The target is an Abi family protein from Alkalidesulfovibrio alkalitolerans.

Target sequence: MPSSLRPYSKPVLCCADLIAYLQRKGLAVDDTAFAAKIISTYSYYRIKGYALALRDCRDPVKPFFPGSRFEDIFELMAFDKALRLHALEAIMH

Starting antibody Fv, numbered sequentially along each chain: VH: EVQLVQSGAEVKKPGSSVKVSCKASGYTITDAIMHWVRQAPGQSLEWIGYIYPEFDDTDYNQKFKNRATLTVDNPTNTAYMELSSLRSEDTAFYYCVNSRDFLSYWGQGTLVTVSS VL: DIQLTQSPSTLSASVGDRVTITCRASESITDNIGNYLTWFQQKPGKAPKLLMYAASNLGSGVPSRFSGSGSGTEFTLTISSLQPDDFATYYCQQHYLLSWSFGQGTKVEVK

The predicted pose of the binder on its target:
Amino acid sequence: MPSSLRPYSKPVLCCADLIAYLQRKGLAVDDTAFAAKIISTYSYYRIKGYALALRDCRDPVKPFFPGSRFEDIFELMAFDKALRLHALEAIMH
Amino acid sequence: EVQLVQSGAEVKKPGSSVKVSCKASGYTITDAIMHWVRQAPGQSLEWIGYIYPEFDDTDYNQKFKNRATLTVDNPTNTAYMELSSLRSEDTAFYYCVNSRDFLSYWGQGTLVTVSS
Amino acid sequence: DIQLTQSPSTLSASVGDRVTITCRASESITDNIGNYLTWFQQKPGKAPKLLMYAASNLGSGVPSRFSGSGSGTEFTLTISSLQPDDFATYYCQQHYLLSWSFGQGTKVEVK
Repeated sequence: MPSSLRPYSKPVLCCADLIAYLQRKGLAVDDTAFAAKIISTYSYYRIKGYALALRDCRDPVKPFFPGSRFEDIFELMAFDKALRLHALEAIMH
Repeated sequence: EVQLVQSGAEVKKPGSSVKVSCKASGYTITDAIMHWVRQAPGQSLEWIGYIYPEFDDTDYNQKFKNRATLTVDNPTNTAYMELSSLRSEDTAFYYCVNSRDFLSYWGQGTLVTVSS
Repeated sequence: DIQLTQSPSTLSASVGDRVTITCRASESITDNIGNYLTWFQQKPGKAPKLLMYAASNLGSGVPSRFSGSGSGTEFTLTISSLQPDDFATYYCQQHYLLSWSFGQGTKVEVK
């Protein structure tokens, strides 16, 4: 949910904090302004859901697999929506 | 309006533990990151760590990693900082902080005094 | 660990003086979103008050005589004309990658 289109009527996580958290867990974010725009557009909840595919959940800190990039999350979201939705139905996060 | 209200001053003996509470009002404590900072009398501010409740994640300044524990309790909208194996140099004001960009909300501070 | 070093540690000044405080980071705290540097003002017995955010933006209710500049590893806080209310201790704080650290502080005292 893009923060630029929503009223500030209640506390929400800011895009900068989320991006910093993802980087801290090992995600490469070459263009943080672009990442902020994407998070604002597709909502934090969706980004979090797709990010799980790139994180090693066997490790308690759940770091990103080496070489993971923010663009990989966006590409996974686009791929899932365009291809698997048409073939299998139902949107997955 | 956001407010952070901390528990009262404590006097502790070396080797014991302290648990400082921070009750939030004006927002739901699990919606934001909570940082903890301390300041020994007459000294600089020192970061202890953060808790990011959305991701059930904590991280700590290396200095405190084996002694500090940060938690939240959703039903009471309260954050906690526990520091174990106390020493005299742990005597300080302890603050909970919700800070983002242009907004900074600090608790009133909790004096923890460690003496024999 | 990003270390912040402020200078000077203590500064004696008179009302009306121009005051400059510097903060140096051991590595860059800037990206294309901005500068991850905050200035706080603290008076005895009180919690720090947010003064500047993102290096150069005034906090809410902060007088325009305060200004901030810098990027990368070098940052400056300036008070254009010191007022009685400005005698306090000033801290720079970095929050790059959610890891915080503070400068050692600069105490601004009456000359």

All structures and binding outcomes here are computational predictions, not assay results.

## Trial 1

Is predicted binding lost with H:E54D in the heavy chain and L:N32D in the light chain? No, it is roughly preserved.

The first substitution shortens an acidic side chain in CDR-H2, and the second turns an amide in CDR-L1 into an acid. Neither the start nor the variant can be placed reliably on the target, so there are no contacts to compare. The start remains the incumbent, the best design so far, on which the next trial is built.

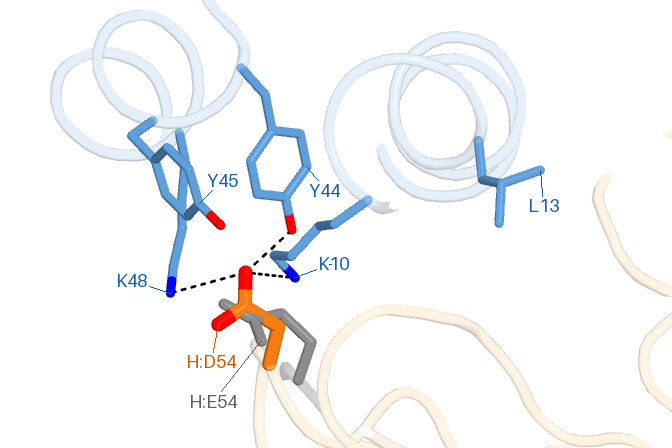
H:E54D is shown with target Tyr44, Tyr45 and Lys48, with the old side chain gray, the new one orange and the target's residues blue. Here and below, any dashes link polar atoms that lie close in one sampled model; the text follows the consensus of the predictions, so the two can differ.

## Trial 2

Gain, loss or no change in predicted binding from L:I33V? Essentially no change.

Valine is a carbon smaller than isoleucine but keeps this CDR-L1 position hydrophobic and branched next to the backbone. The antibody still has no dependable position on the target, and the substitution is dropped.

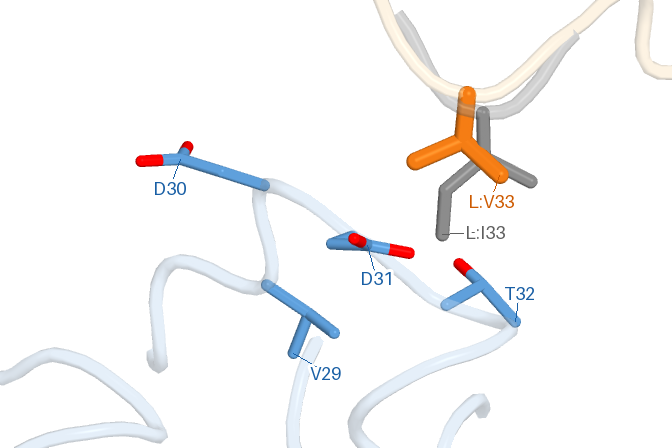
L:I33V is shown with target Val29, Asp30, Asp31 and Thr32, with the old binder laid onto the new pose.

## Trial 3

After H:D31N and H:D57N, does modelled binding go down? Yes, it goes down.

Each substitution removes a negative charge while keeping nearly the same shape, one in CDR-H1 and the other in CDR-H2. With neither design convincingly placed, contacts cannot explain the decline. The incumbent keeps both aspartates.

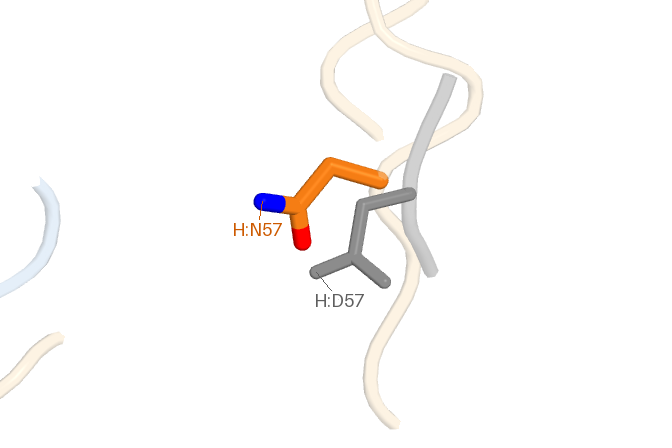
H:D57N is shown with the old binder laid onto the new pose and no target residue close enough to draw.

## Trial 4

Are H:D31L, H:Y52L, L:N32M and L:L97D together an upgrade over the incumbent for predicted binding? No, they are a downgrade.

Polar residues in CDR-H1 and CDR-L1 become hydrophobic, CDR-H2 gives up an aromatic ring, and CDR-L3 acquires a charge. The arrangement of the complex is uncertain before and after, so the cause stays open. None of the four is kept.

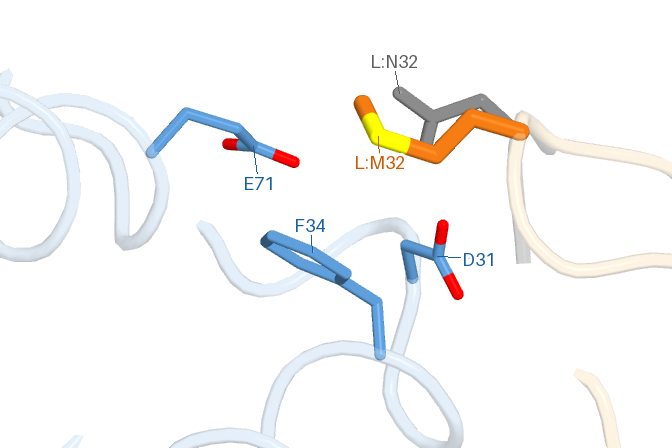
L:N32M is shown with target Asp31, Phe34 and Glu71, with the old binder laid onto the new pose.

## Trial 5

Is predicted binding lost with L:I33L? No, it improves.

The antibody now takes up a credible position. In CDR-L1, L:Leu33 rests against target Tyr8, Ala16, Thr32 and Ala33, and its backbone hydrogen bonds to that threonine. Small alanine side chains leave room for a larger hydrophobic partner. Isoleucine and valine are hydrophobic too, so shape is the likely difference: leucine branches farther from the backbone and may fit this surface more easily. This variant becomes the incumbent.

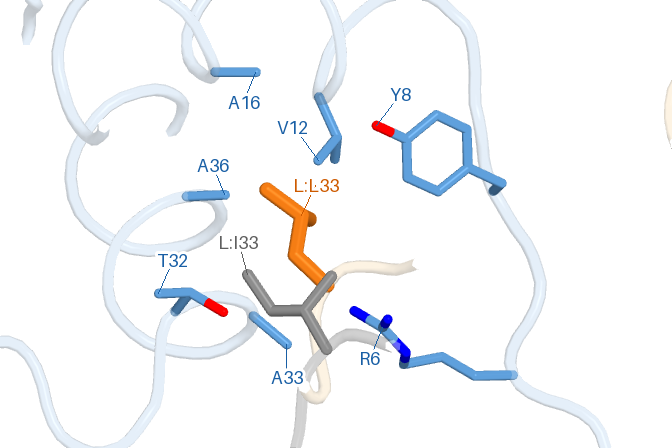
L:I33L is shown with target Tyr8, Ala16, Thr32 and Ala33.

## Trial 6

Gain, loss or no change from H:D59G with H:R100E? A large predicted loss.

In the incumbent, H:Asp59 of CDR-H2 forms a salt bridge with target Arg24, which glycine cannot do. H:Arg100 in CDR-H3 has no consistent partner, but reversing its charge puts another acid beside H:Asp101. Either change could be why the variant no longer settles on the target. Both are discarded.

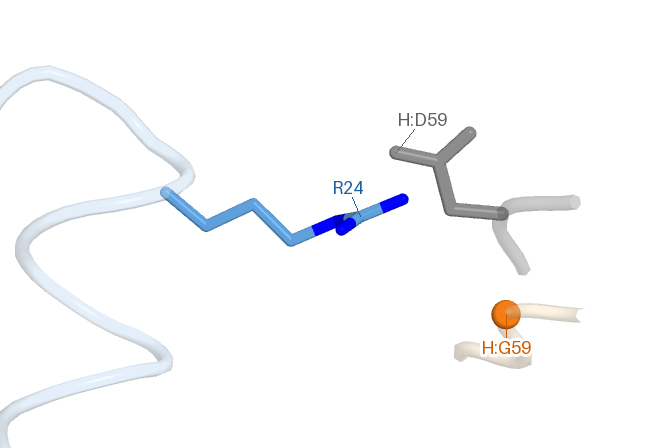
H:D59G is shown with target Arg24.

## Trial 7

With H:E54D and L:G59E in place, does computed binding go down? No, it goes up instead.

H:Asp54 keeps the glutamate's hydrogen bond to target Tyr44 and salt bridge to target Lys48, and adds a hydrogen bond from its own backbone to that lysine. L:Glu59 in CDR-L2, like the glycine before it, makes no lasting contact. The antibody shifts, and H:Asp101 gains hydrogen bonds with target Ala16 and Asp17, while CDR-H3 loses packing against target Lys10 and Leu13.

The shorter acid may draw CDR-H2 closer, though it did not help the starting design in trial 1 and is not tested alone here. Both substitutions join the incumbent.

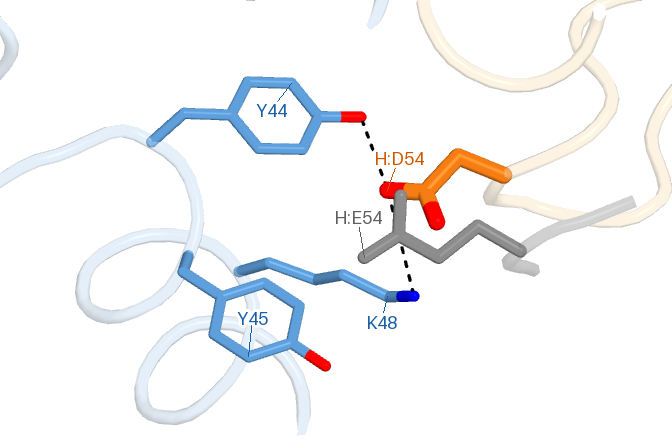
H:E54D is shown with target Tyr44, Tyr45 and Lys48.

## Trial 8

Is H:R100D with H:D101G an upgrade for predicted binding? No, it is a sideways move.

H:Arg100 now lies against target Tyr8, whereas an aspartate there only grazes the surface. H:Gly101 keeps a backbone hydrogen bond to target Asp17 but loses the side-chain bonds to the backbone of target Ala16 and Asp17. It also removes a negative charge from beside that target acid, so relief from repulsion may offset the lost contacts. The incumbent stands.

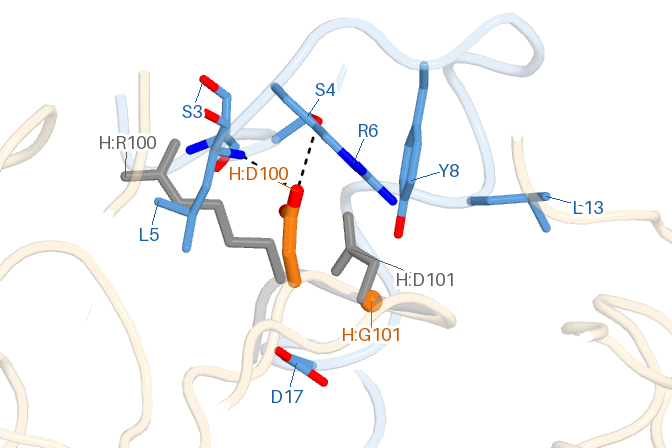
H:D101G and H:R100D are shown with target Arg6, Tyr8, Leu13 and Asp17.

## Trial 9

Is predicted binding lost with H:Y50E, H:D54S, H:F55Y and L:L97I? Yes, it declines sharply.

The CDR-H2 substitutions remove the tyrosine that hydrogen bonds to target Arg24 and the acid that pairs with target Lys48. They also add a hydroxyl to the ring lodged against target Leu18, Tyr21 and Lys48. In CDR-L3, the leucine touching target Gln23 changes shape. The variant has no reliable placement, and no single cause can be picked out. All four are rejected.

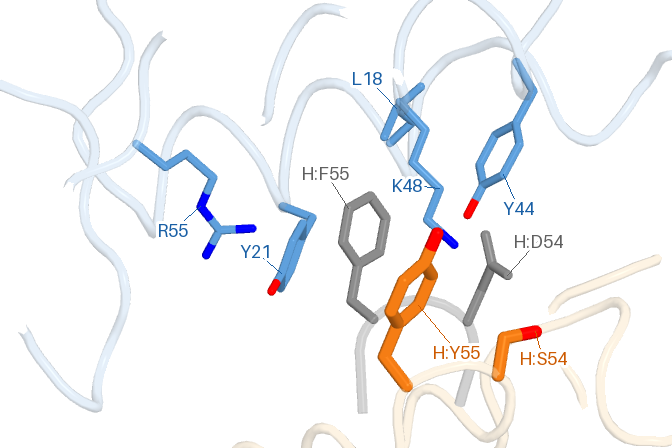
H:F55Y and H:D54S are shown with target Leu18, Tyr21, Tyr44 and Lys48, with the variant laid onto the earlier design's pose.

## Trial 10

Gain, loss or no change from H:D54Q, L:Y53F, L:L97F and L:L98Y? A large loss in modelled binding.

Glutamine cannot keep the salt bridge to target Lys48. The incumbent's CDR-L3 leucines lie along a target helix, L:Leu97 at Gln23 and L:Leu98 at Asp17, Ala20 and Tyr21, where aromatic rings may be too bulky. Framework residue L:Tyr53 has no regular contact to lose. These are inferences, since the variant cannot be positioned with confidence. The incumbent is unchanged.

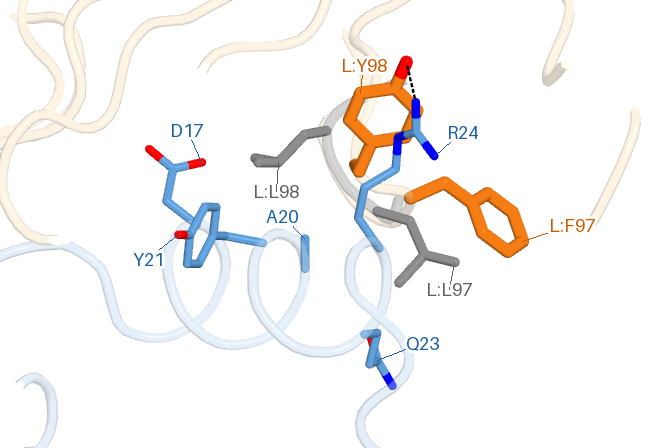
L:L98Y and L:L97F are shown with target Asp17, Ala20, Tyr21, Gln23 and Arg24.

## Trial 11

After H:R100D alone, does predicted binding go down? Yes, it falls steeply.

The arginine's packing against target Tyr8 gives way to faint contact with target Cys14 and Asp17. The antibody moves, and although L:Tyr36 reaches target Ala16, CDR-H2 loses hydrogen bonds to target Arg24 and Tyr44.

Trial 8 differs only in having glycine at H:101, and it holds level. This suggests that adjacent acids at H:100 and H:101 are too much negative charge near target Asp17. The variant is set aside.

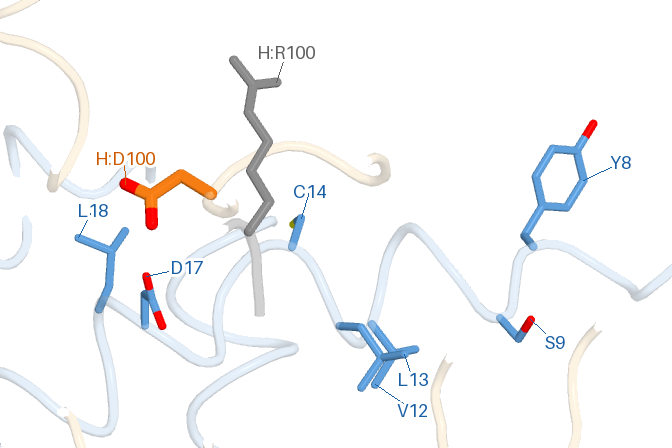
H:R100D is shown with target Tyr8, Cys14 and Asp17.

## Trial 12

Are H:R100D, H:D101N, H:L103P and L:N32S an upgrade over the incumbent? Yes, they are a predicted upgrade in binding.

H:Asp100 now hydrogen bonds to target Ser4 and the backbone of target Leu5. H:Asn101 keeps the aspartate's hydrogen bonds with target Ala16 and Asp17 without the repelling charge, and also touches target Leu13. H:Pro103, like the leucine it replaces, has no persistent contact, though it may stiffen CDR-H3. L:Ser32 preserves the asparagine's hydrogen bonds to target Asp31, Thr32 and Ala33.

As the antibody shifts, H:Asn98 meets target Leu5, and L:Leu33 and L:Tyr36 meet target Leu13, at the cost of some packing against target Ala16 and Ala36. A neutral H:101 fits the lesson of trials 8 and 11, but the credit belongs to the set. All four enter the incumbent.

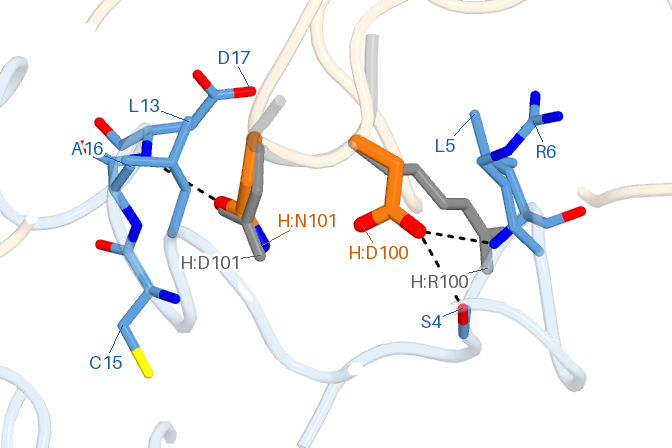
H:D101N and H:R100D are shown with target Ser4, Leu5, Leu13, Ala16 and Asp17.

## Trial 13

Is computed binding lost with H:D59Y, H:S99H, L:A54L and L:H95I? Yes, by a wide margin.

H:Tyr59 still touches target Arg24 but cannot form the salt bridge. In CDR-H3, H:His99 loses the serine's hydrogen bond to target Asp17. In CDR-L2, L:Leu54 loses the alanine's packing against target Leu13, a residue that L:95 in CDR-L3 only brushes in either form. The antibody shifts and gives up contacts with target Leu5, perhaps because larger side chains do not fit where small ones sit. Nothing is carried forward.

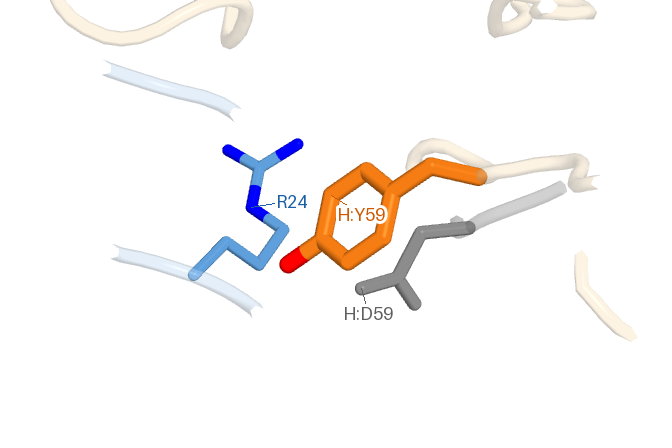
H:D59Y is shown with target Arg24.

## Trial 14

Gain, loss or no change from H:Y50W with L:S99D? No real change in predicted binding.

H:Trp50 spreads over target Tyr21 and Arg24 but loses the tyrosine's hydrogen bond to the arginine. In CDR-L3, L:Asp99 forms a salt bridge with that same arginine, which serine scarcely reaches. The gains and the loss may cancel, and the incumbent stays.

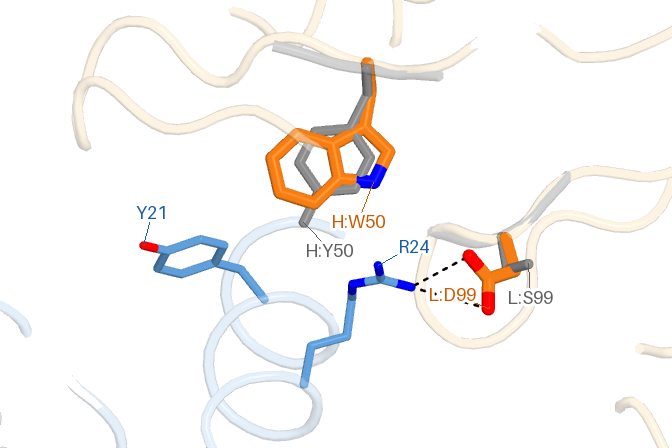
H:Y50W and L:S99D are shown with target Tyr21 and Arg24.

## Trial 15

After H:D54Q and H:S104N, is binding expected to go down? No, it stays about level.

H:Gln54 lets go of target Tyr44 and Lys48, while H:Asn104 in CDR-H3 turns a glancing contact with target Arg6 into a hydrogen bond. H:Phe55 trades target Lys48 for Tyr44, and H:Tyr52 reaches target Asp17. Either the new contacts compensate, or the acid at H:54 matters less than its bonds suggest. Neither substitution is adopted.

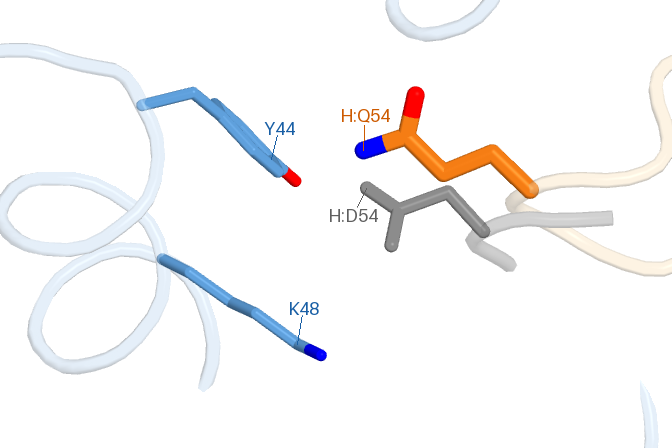
H:D54Q is shown with target Tyr44 and Lys48.

## Trial 16

Is H:D57P with L:L33I an upgrade for modelled binding? No, it is a severe downgrade.

H:Asp57 hydrogen bonds to target Tyr21 and pairs with target Lys25. Proline can do neither, and it constrains the CDR-H2 backbone. L:L33I undoes trial 5, reshaping the side chain that sits against target Leu13, Ala16, Thr32 and Ala33. Either could explain why the complex loses its defined arrangement. The incumbent is retained.

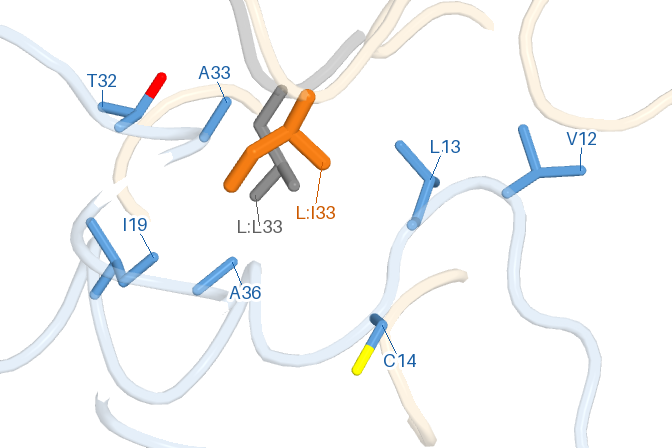
L:L33I is shown with target Leu13, Ile19, Thr32 and Ala33.

## Trial 17

Is predicted binding lost with H:Y27F, H:Y52F, L:L33V and L:L97S? Yes, it declines greatly.

The phenylalanines keep the rings that meet target Leu5 and Tyr21, respectively, in the incumbent. The light-chain substitutions shrink the leucines at target Leu13 and Gln23, and no trustworthy placement remains. That agrees with a preference for leucine at L:33, though the other three changes may contribute. The set is discarded.

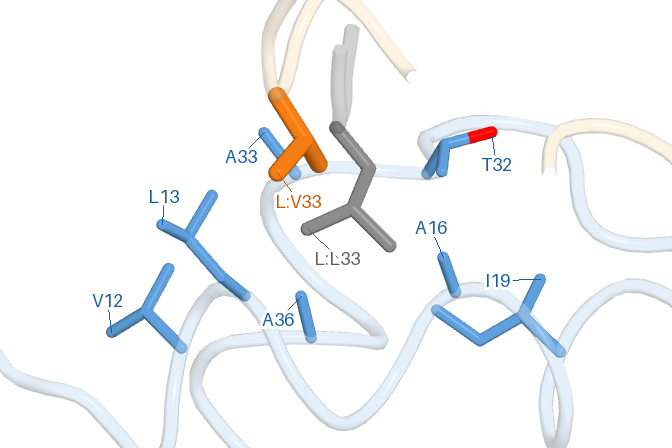
L:L33V is shown with target Leu13, Ala16, Thr32 and Ala33.

## Trial 18

Gain, loss or no change from L:D31L with L:S32W? A heavy loss in predicted binding.

L:Leu31 loses the aspartate's hydrogen bond to target Thr32. L:Trp32 only skims the surface where serine bonds to target Asp31, Thr32 and Ala33. Next door, L:Leu33 loses its backbone bond to target Thr32, and farther off H:Tyr50 loses its bond to target Arg24. This polar patch appears to suit small hydrogen-bonding side chains better than hydrophobic bulk. Both substitutions are rejected.

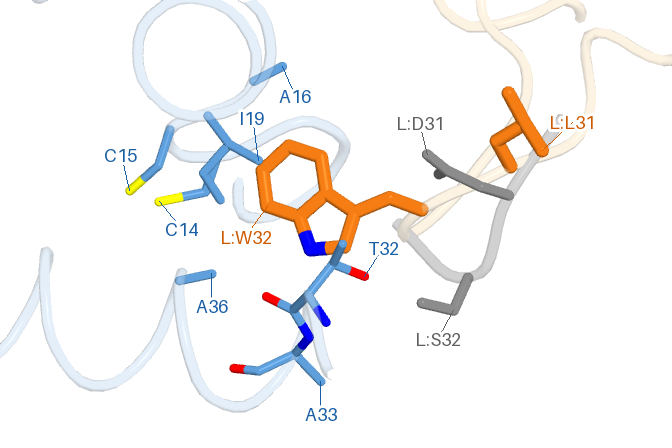
L:S32W and L:D31L are shown with target Ala16, Thr32, Ala33 and Ala36, with the old binder laid onto the new pose.

## The final design

The best design overall is the incumbent from trial 12: VH: EVQLVQSGAEVKKPGSSVKVSCKASGYTITDAIMHWVRQAPGQSLEWIGYIYPDFDDTDYNQKFKNRATLTVDNPTNTAYMELSSLRSEDTAFYYCVNSDNFPSYWGQGTLVTVSS VL: DIQLTQSPSTLSASVGDRVTITCRASESITDSLGNYLTWFQQKPGKAPKLLMYAASNLESGVPSRFSGSGSGTEFTLTISSLQPDDFATYYCQQHYLLSWSFGQGTKVEVK

It carries H:E54D, H:R100D, H:D101N, H:L103P, L:N32S, L:I33L and L:G59E. Its predicted binding is far better than the start's, and its interface is modelled with moderate confidence.

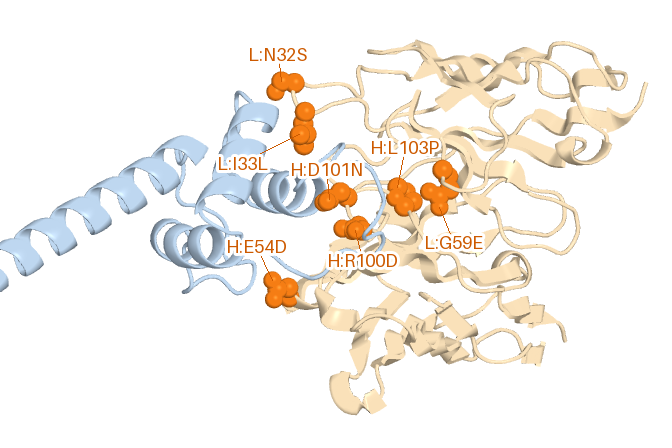
The whole final complex is shown with the target pale blue, the binder pale orange and the side chains that differ from the start as orange spheres.

## What the target wants

On the light chain, the predictions favor leucine at L:33, against target Leu13, Ala16, Thr32 and Ala33. It is the only improvement traced to a single substitution. Beside it they favor small polar residues at L:31 and L:32, which hydrogen bond around target Thr32. The best design also keeps leucines at L:97 and L:98 along the target helix, and its L:Glu59 pairs with target Arg6.

In CDR-H2, they favor aromatics against target Leu18, Tyr21 and Arg24, and acids facing the target's basic residues: H:Asp57 at Lys25, H:Asp59 at Arg24 and the apparently more replaceable H:Asp54 at Lys48. In CDR-H3, they favor compact, neutral hydrogen bonding from H:Ser99 and H:Asn101 near target Asp17, with H:Asp100 reaching target Ser4 and Leu5.

The clearest thing to avoid is acids at both H:100 and H:101. The predictions also disfavor isoleucine or valine at L:33. Less certainly, because these changes come in groups, they disfavor removing the acids at H:57 and H:59 or adding bulk at L:31, L:32, L:54, L:97, L:98 and H:99.